# Reading a nanobody interface with a DUF4936 protein

The target is a DUF4936 domain-containing protein from Betaproteobacteria.

Target sequence: MQTLFVYYKLPVTEHDKWRPQVEAFQNELRQKWSGLSTSLMQRPEATPEGIETWMEIYSHEKGVTQEIMDSIAALAIAHGLPPKRMAEFFIPLR

Starting nanobody, numbered sequentially along the chain: EVQLVESGGGLVQPGGSLRLSCAASGYTYIIRAMGWYRQAPGKGREFVAAITRSGRTYYADSVKGRFTISRDNSKNTVYLQMNSLRAEDTAVYYCAAYTMTGEIEFYWGQGTQVTVSS

In silico complex, binder last:
Amino acid sequence: MQTLFVYYKLPVTEHDKWRPQVEAFQNELRQKWSGLSTSLMQRPEATPEGIETWMEIYSHEKGVTQEIMDSIAALAIAHGLPPKRMAEFFIPLR
Amino acid sequence: EVQLVESGGGLVQPGGSLRLSCAASGYTYIIRAMGWYRQAPGKGREFVAAITRSGRTYYADSVKGRFTISRDNSKNTVYLQMNSLRAEDTAVYYCAAYTMTGEIEFYWGQGTQVTVSS
């Protein structure tokens, strides 16, 4: 049962530009996928160079399936999300 | 690195049809979705349509019922059938692709011009 973590860096000057786009993206995903949970988080402080780090978290009781991952990719295109992102998958500690 | 090659643009009269193609190559990650954006002169890029590997489709409200996106998974090629074209559909159409394993990258093609005029 995989949980998806998506993280990336953004200039502080672009915070207000990207926040509503990511929120709309996450809202649409929750509407399409019953039981999908989403979060949007950031590191507490930007770097001295003015760079923020954001974390999107996606979880589902049955795991983030291949079909959910494909849907995330298509909707990322639809919403024009930040292009340089890292994705990592974690499972509960066994 | 993903390479995207668009084709099929051209000049067409209002009410006409056009079919765009985009072929992907050079990828090292699974391409989970492909789609189309467009950009009219003096405007920002606008989402048009997207399709997943499994064939689930997404459309902008402005093109629903007129445009159809489809794909050939064996060739990693996506198509945009554009019917009932209007002057406001005039734009450069860009193919896009999105991976989602390790580094997520959003890739753009060079664009293909679509002009709808009498």

All structures and binding effects here come from calculation rather than experiment.

## 1. Positions 34 and 106

How does the binder respond to p.Met34Phe in CDR1 with p.Phe106Thr in CDR3?

The pair is predicted to strengthen binding and becomes the running best. Residue 34 only grazes target Ile77, before and after. Thr106 gives up phenylalanine's packing against target Ile77 and Pro83, and binder Tyr98 loses its hydrogen bond to target Arg85. These contacts do not explain the gain.

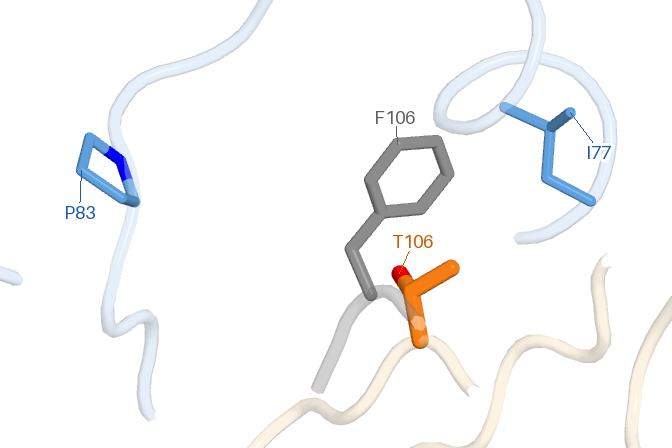
The p.Phe106Thr change beside target Ile77 and Pro83, with the old side chain gray, the new one orange and target residues blue. Dashes in these pictures mark polar contacts in a single prediction; only those that persist from model to model count as bonds in the text.

## 2. Positions 33 and 52

What follows from p.Ala33Ser in CDR1 and p.Thr52Val in CDR2?

The calculation strongly disfavors this variant, and it is dropped. Binder Ala33 had rested against target Ala73 and Ala74, and Thr52 against target Asp70; now no reliable binding arrangement emerges. Adding a hydroxyl at a nonpolar patch or removing one beside an acid could be responsible.

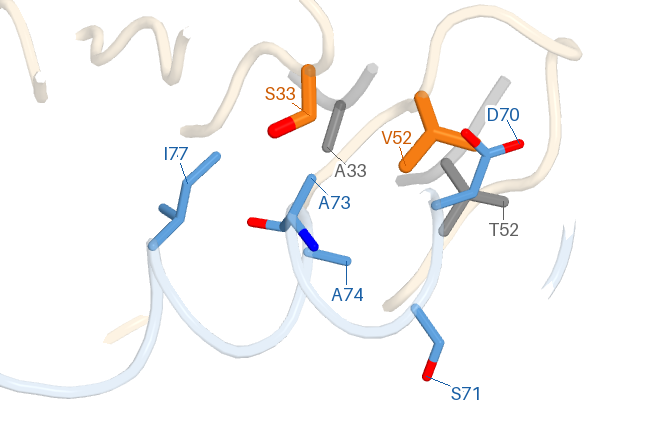
The p.Ala33Ser and p.Thr52Val changes with target Asp70, Ala73 and Ala74.

## 3. Position 98

What does p.Tyr98Leu do in CDR3?

It brings a predicted gain and becomes the running best. Leucine keeps tyrosine's packing against target Ala73 and Ile77 but leaves Ala76. Binder Tyr37 gains a hydrogen bond to the target Gly80 backbone, while some packing elsewhere disappears. A smaller, wholly nonpolar side chain may suit this hydrophobic helix face better.

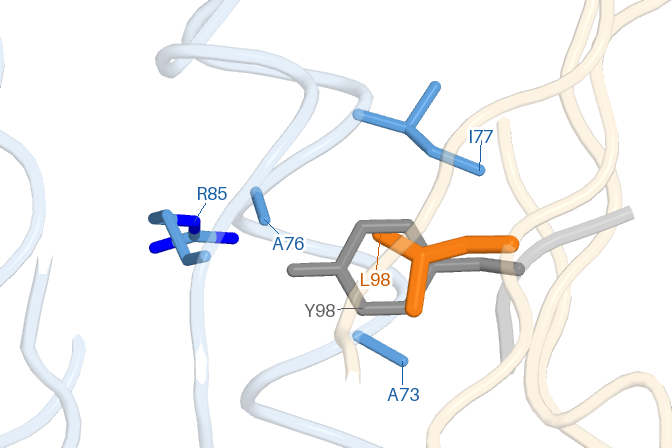
The p.Tyr98Leu change with target Ala73, Ala76, Ile77 and Arg85.

## 4. Positions 32 and 33

How does CDR1 fare with p.Arg32Tyr and p.Ala33Trp?

A large predicted loss rules the pair out. The model cannot place the binder with confidence. Binder Arg32 had formed a salt bridge with target Asp70 and a hydrogen bond to Gln66. Tyrosine lacks that charge, and tryptophan probably crowds target Ala73 and Ala74.

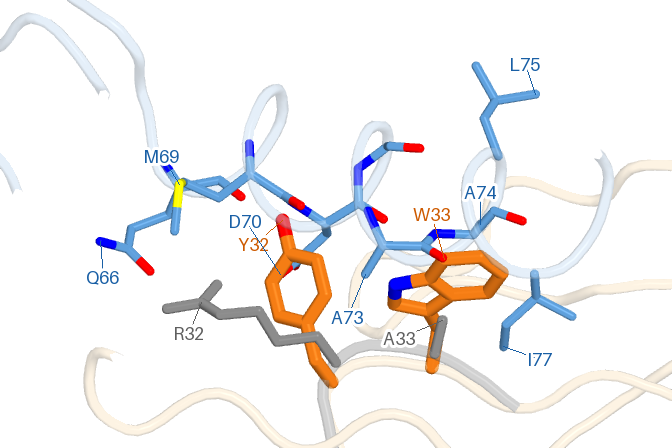
The p.Arg32Tyr and p.Ala33Trp variant laid onto the earlier design's pose, with target Gln66, Asp70, Ala73 and Ala74.

## 5. Positions 35 and 104

What comes of p.Gly35Val in CDR1 plus p.Ile104Gln in CDR3?

Together they are predicted to weaken binding greatly and are discarded. Val35 presses on target Ile77, which glycine only brushed, and binder Arg32 and Ala33 lose their packing with target Ala73. Gln104 retains the backbone hydrogen bond to target Arg85 but loses isoleucine's nonpolar contacts with Val6 and Ala87. Either change could be costly.

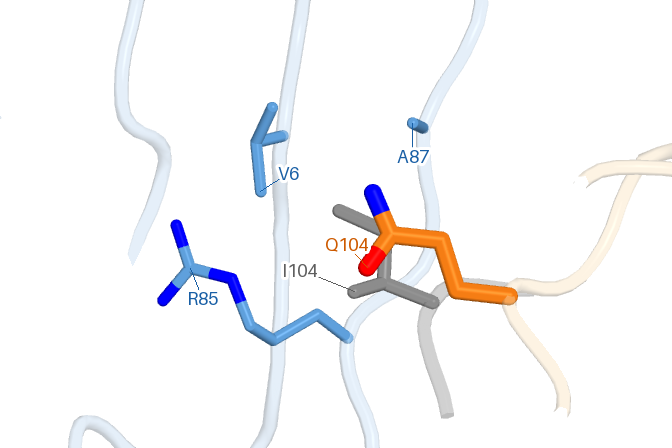
The p.Ile104Gln change with target Val6, Arg85 and Ala87.

## 6. Positions 34 and 54

What is the effect of p.Phe34Leu in CDR1 with p.Ser54Gln in CDR2?

Predicted binding is essentially unchanged, so the running best stands. Residue 34 still skims target Ile77. The longer Gln54 packs against target Glu67, which serine hardly reached, and hydrogen-bonds to Asp70. Losses elsewhere, including binder Tyr37's bond to target Gly80, may offset this.

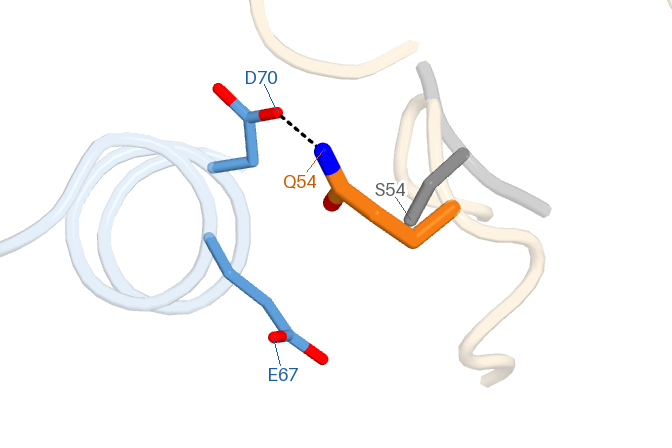
The p.Ser54Gln change with target Glu67 and Asp70.

## 7. Position 35

How does p.Gly35Ser in CDR1 fare alone?

It is predicted to diminish binding sharply and is rejected. Glycine lay just within reach of target Ile77; with serine, no dependable complex is modelled. Together with the valine variant, this suggests there is little room for a side chain here.

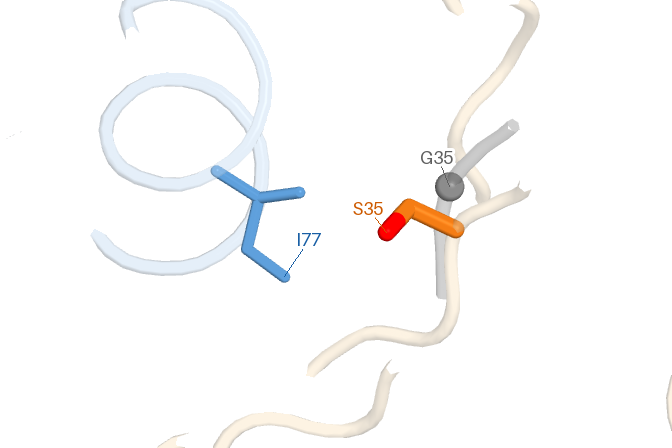
The p.Gly35Ser change beside target Ile77.

## 8. Positions 58 and 103

What happens with p.Tyr58Gln in CDR2 and p.Glu103Asp in CDR3?

The variant is disfavored by the calculation and set aside. Binder Tyr58 had packed against target Lys32, Ala74 and Leu75 and hydrogen-bonded to Ser71, whereas glutamine makes only glancing contacts. Residue 103 meets target Met86 either way, making the missing ring the likelier cause.

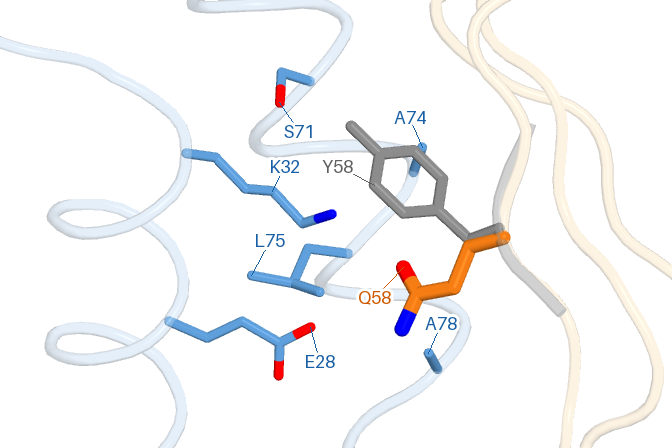
The p.Tyr58Gln change with target Lys32, Ser71, Ala74 and Leu75.

## 9. Position 106

What if p.Thr106Phe restores the original CDR3 residue?

The result is a predicted loss, so threonine stays. Where threonine hardly reached target Pro83, phenylalanine packs against Ala76, Ile77 and Pro83 and makes a backbone hydrogen bond to Pro83. Binder Arg32 loses contact with target Ala73, perhaps through a shift in fit. More local contact does not guarantee better predicted binding.

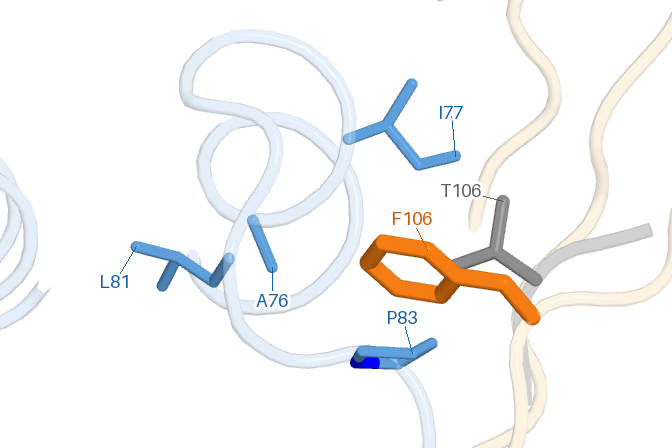
The p.Thr106Phe change with target Ala76, Ile77 and Pro83.

## 10. Positions 56 and 102

Where do p.Arg56Thr in CDR2 and p.Gly102Ser in CDR3 lead?

They are predicted to boost binding, and both join the running best. Thr56 forfeits arginine's salt bridge with target Glu67, while Ser102 preserves the backbone hydrogen bond to target Ala87. Binder Glu105 now packs against target Lys84, and Thr106 gains packing and a backbone bond with target Pro83. Serine may steady CDR3 along the target strand, though neither change is tested alone.

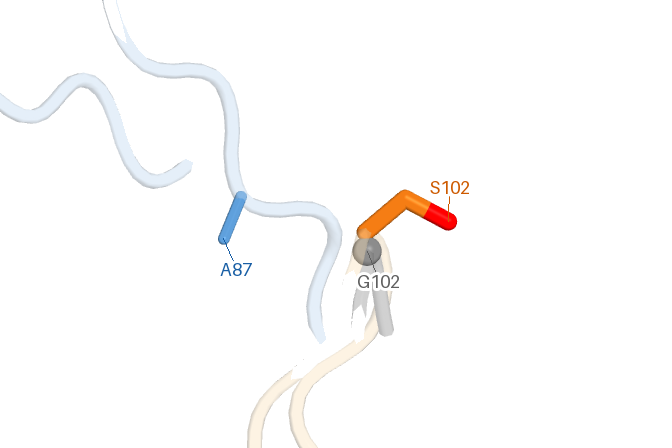
The p.Gly102Ser change beside target Ala87.

## 11. Positions 33 and 58

What results from p.Ala33Gly in CDR1 with p.Tyr58Phe in CDR2?

The predicted loss is large, and neither is kept. Phe58 maintains the ring's packing against target Ala74 and Leu75 and adds Lys32. Gly33 loses alanine's close fit against target Ala73 and Ala74, and several CDR3 contacts disappear. The missing methyl group seems the likelier cause, although the lost hydroxyl may matter.

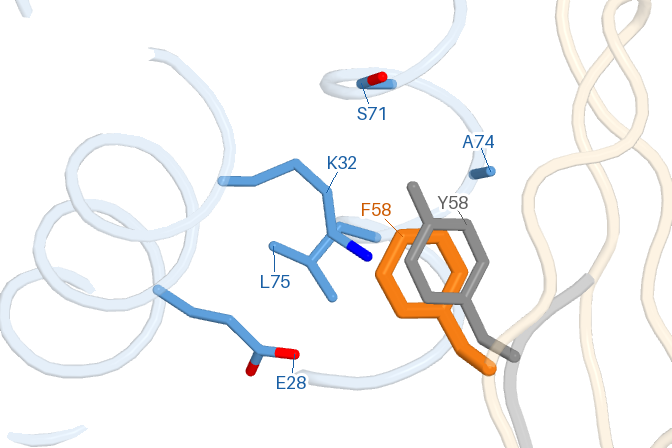
The p.Tyr58Phe change with target Lys32, Ser71, Ala74 and Leu75.

## 12. Positions 102 and 104

How does CDR3 respond to p.Ser102Thr and p.Ile104Ala?

This variant is predicted to weaken binding and is dropped. Thr102 loses serine's backbone hydrogen bond to target Ala87. Ala104 holds on to target Arg85 but no longer packs against Val6 or Ala87. Both changes plausibly loosen the loop's hold on the target strands.

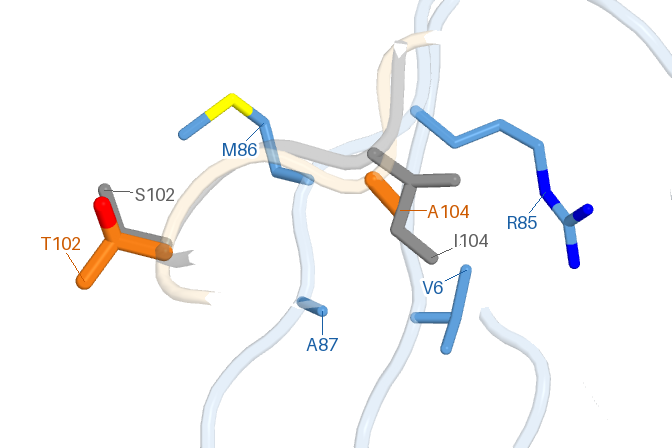
The p.Ser102Thr and p.Ile104Ala changes with target Val6, Arg85, Met86 and Ala87.

## 13. Positions 33 and 101

What do p.Ala33Val in CDR1 and p.Thr101Gly in CDR3 bring?

They are heavily disfavored by the calculation, leaving the running best in place. Val33 adds target Ile77 to alanine's contacts, and Gly101 loses threonine's faint touch on target Ala87 and Phe89. Binder Arg53's salt bridge to target Asp70 and Ser102's bond to target Ala87 both break. Valine may wedge the surfaces apart, or glycine may slacken the loop.

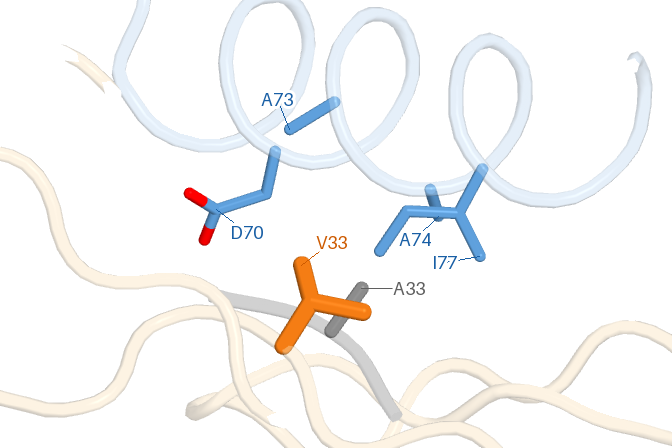
The p.Ala33Val change with target Asp70, Ala73, Ala74 and Ile77.

## 14. Position 106

What does p.Thr106Ile do in CDR3?

It is predicted to diminish binding and is not adopted. Threonine's packing and backbone hydrogen bond with target Pro83 give way to marginal contact with target Ile77. The larger, nonpolar side chain may seat this stretch of backbone less well.

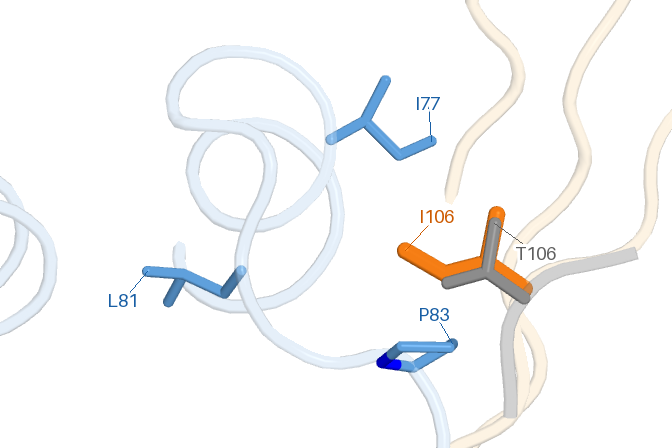
The p.Thr106Ile change with target Ile77, Leu81 and Pro83.

## 15. Positions 58 and 104

How do p.Tyr58Leu in CDR2 and p.Ile104Val in CDR3 compare with the running best?

They give a steep predicted loss and are discarded. Leu58 only brushes target Ala74 and Leu75, where tyrosine packed. Val104, one carbon shorter than isoleucine, keeps target Arg85 but loses Val6 and Ala87. Shape and reach seem to matter beyond hydrophobicity, though the two effects cannot be separated.

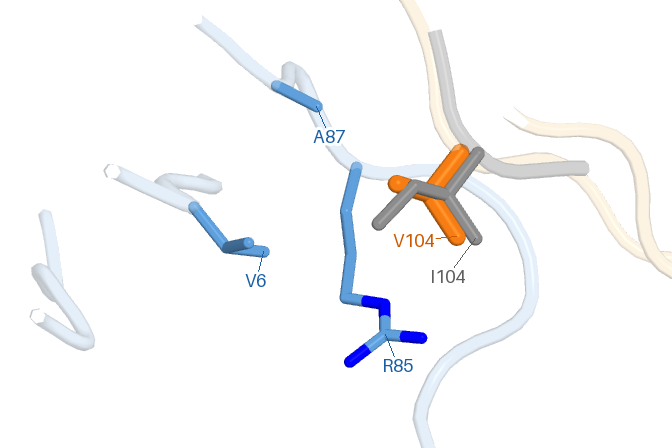
The p.Ile104Val change with target Val6, Arg85 and Ala87.

## 16. Positions 34 and 106

What follows from p.Phe34Trp in CDR1 and p.Thr106Gln in CDR3?

The calculation disfavors the pair, so neither carries forward. Trp34, like phenylalanine, scarcely meets target Ile77. Gln106 loses threonine's packing and backbone bond with target Pro83, and binder Glu105 no longer packs against target Lys84. Polarity alone may be insufficient at 106, though tryptophan could also disturb the nanobody core.

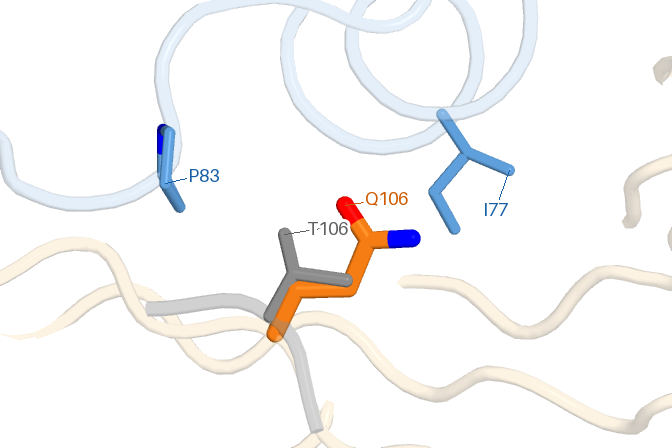
The p.Thr106Gln change with target Ile77 and Pro83.

## 17. Position 106

What is the effect of p.Thr106Val in CDR3?

It is predicted to weaken binding, and threonine remains. The backbone bond to target Pro83 disappears, packing there fades, and binder Glu105 loses its packing against target Lys84. Because valine nearly matches threonine's shape, the hydroxyl probably matters, perhaps by supporting the loop's conformation.

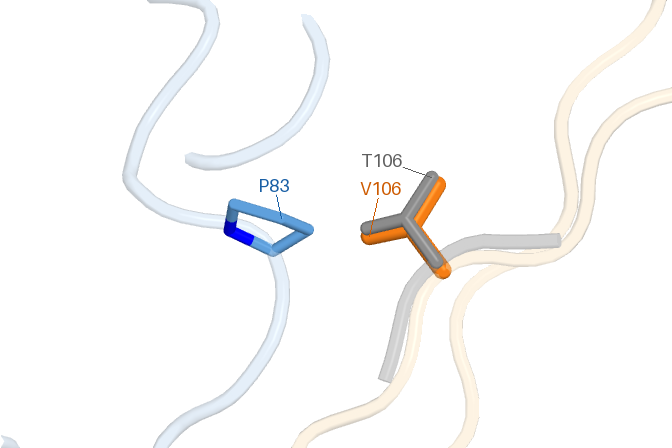
The p.Thr106Val change beside target Pro83.

## 18. Positions 30 and 101

What happens with p.Ile30Ser in CDR1 and p.Thr101Ser in CDR3?

The pair is favored by the calculation and becomes the running best. Residue 30 has no lasting target contact in either form. Ser101 still grazes target Ala87 but no longer Phe89. The contacts offer no explanation for the gain.

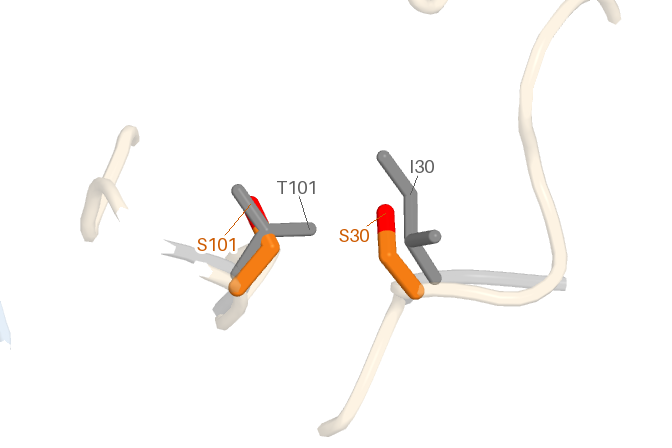
The p.Ile30Ser and p.Thr101Ser changes, with no target residue near enough to draw.

## What this target wants from a binder

The best design overall is variant 18, carrying p.Ile30Ser, p.Met34Phe, p.Arg56Thr, p.Tyr98Leu, p.Thr101Ser, p.Gly102Ser and p.Phe106Thr. The calculation favors it strongly over the starting nanobody, with moderate confidence in the modelled interface.

Final sequence: EVQLVESGGGLVQPGGSLRLSCAASGYTYSIRAFGWYRQAPGKGREFVAAITRSGTTYYADSVKGRFTISRDNSKNTVYLQMNSLRAEDTAVYYCAALTMSSEIETYWGQGTQVTVSS

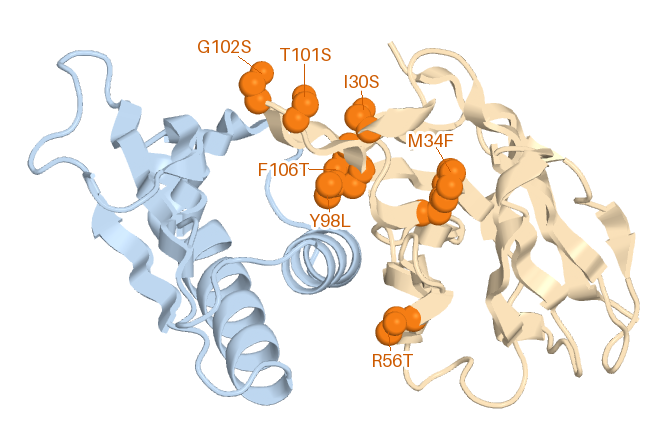
The whole final complex, with the target pale blue, the binder pale orange and side chains that differ from the start as orange spheres.

Against the target helix bearing Ala73, Ala74 and Ile77, the predictions favor a close nonpolar fit: alanine at binder position 33, glycine at 35 and leucine at 98. Binder Tyr37, Phe47, Tyr58 and Met100 pack around them, while Arg32 and Arg53 supply positive charge for target Asp70 and hydrogen bonds to Gln66.

Along target Pro83 to Ala87, the predictions favor backbone pairing through binder Ser102, Ile104 and Thr106. Isoleucine at 104 reaches target Val6 and Ala87, and position 106 does best with small, hydroxyl-bearing threonine.

The clearest things to avoid are serine at binder position 35 and phenylalanine, isoleucine or valine at 106, each disfavored on its own. Every replacement of Ala33, Tyr58 or Ile104 also comes with a predicted loss, but always alongside another change, so the case for keeping them is less direct.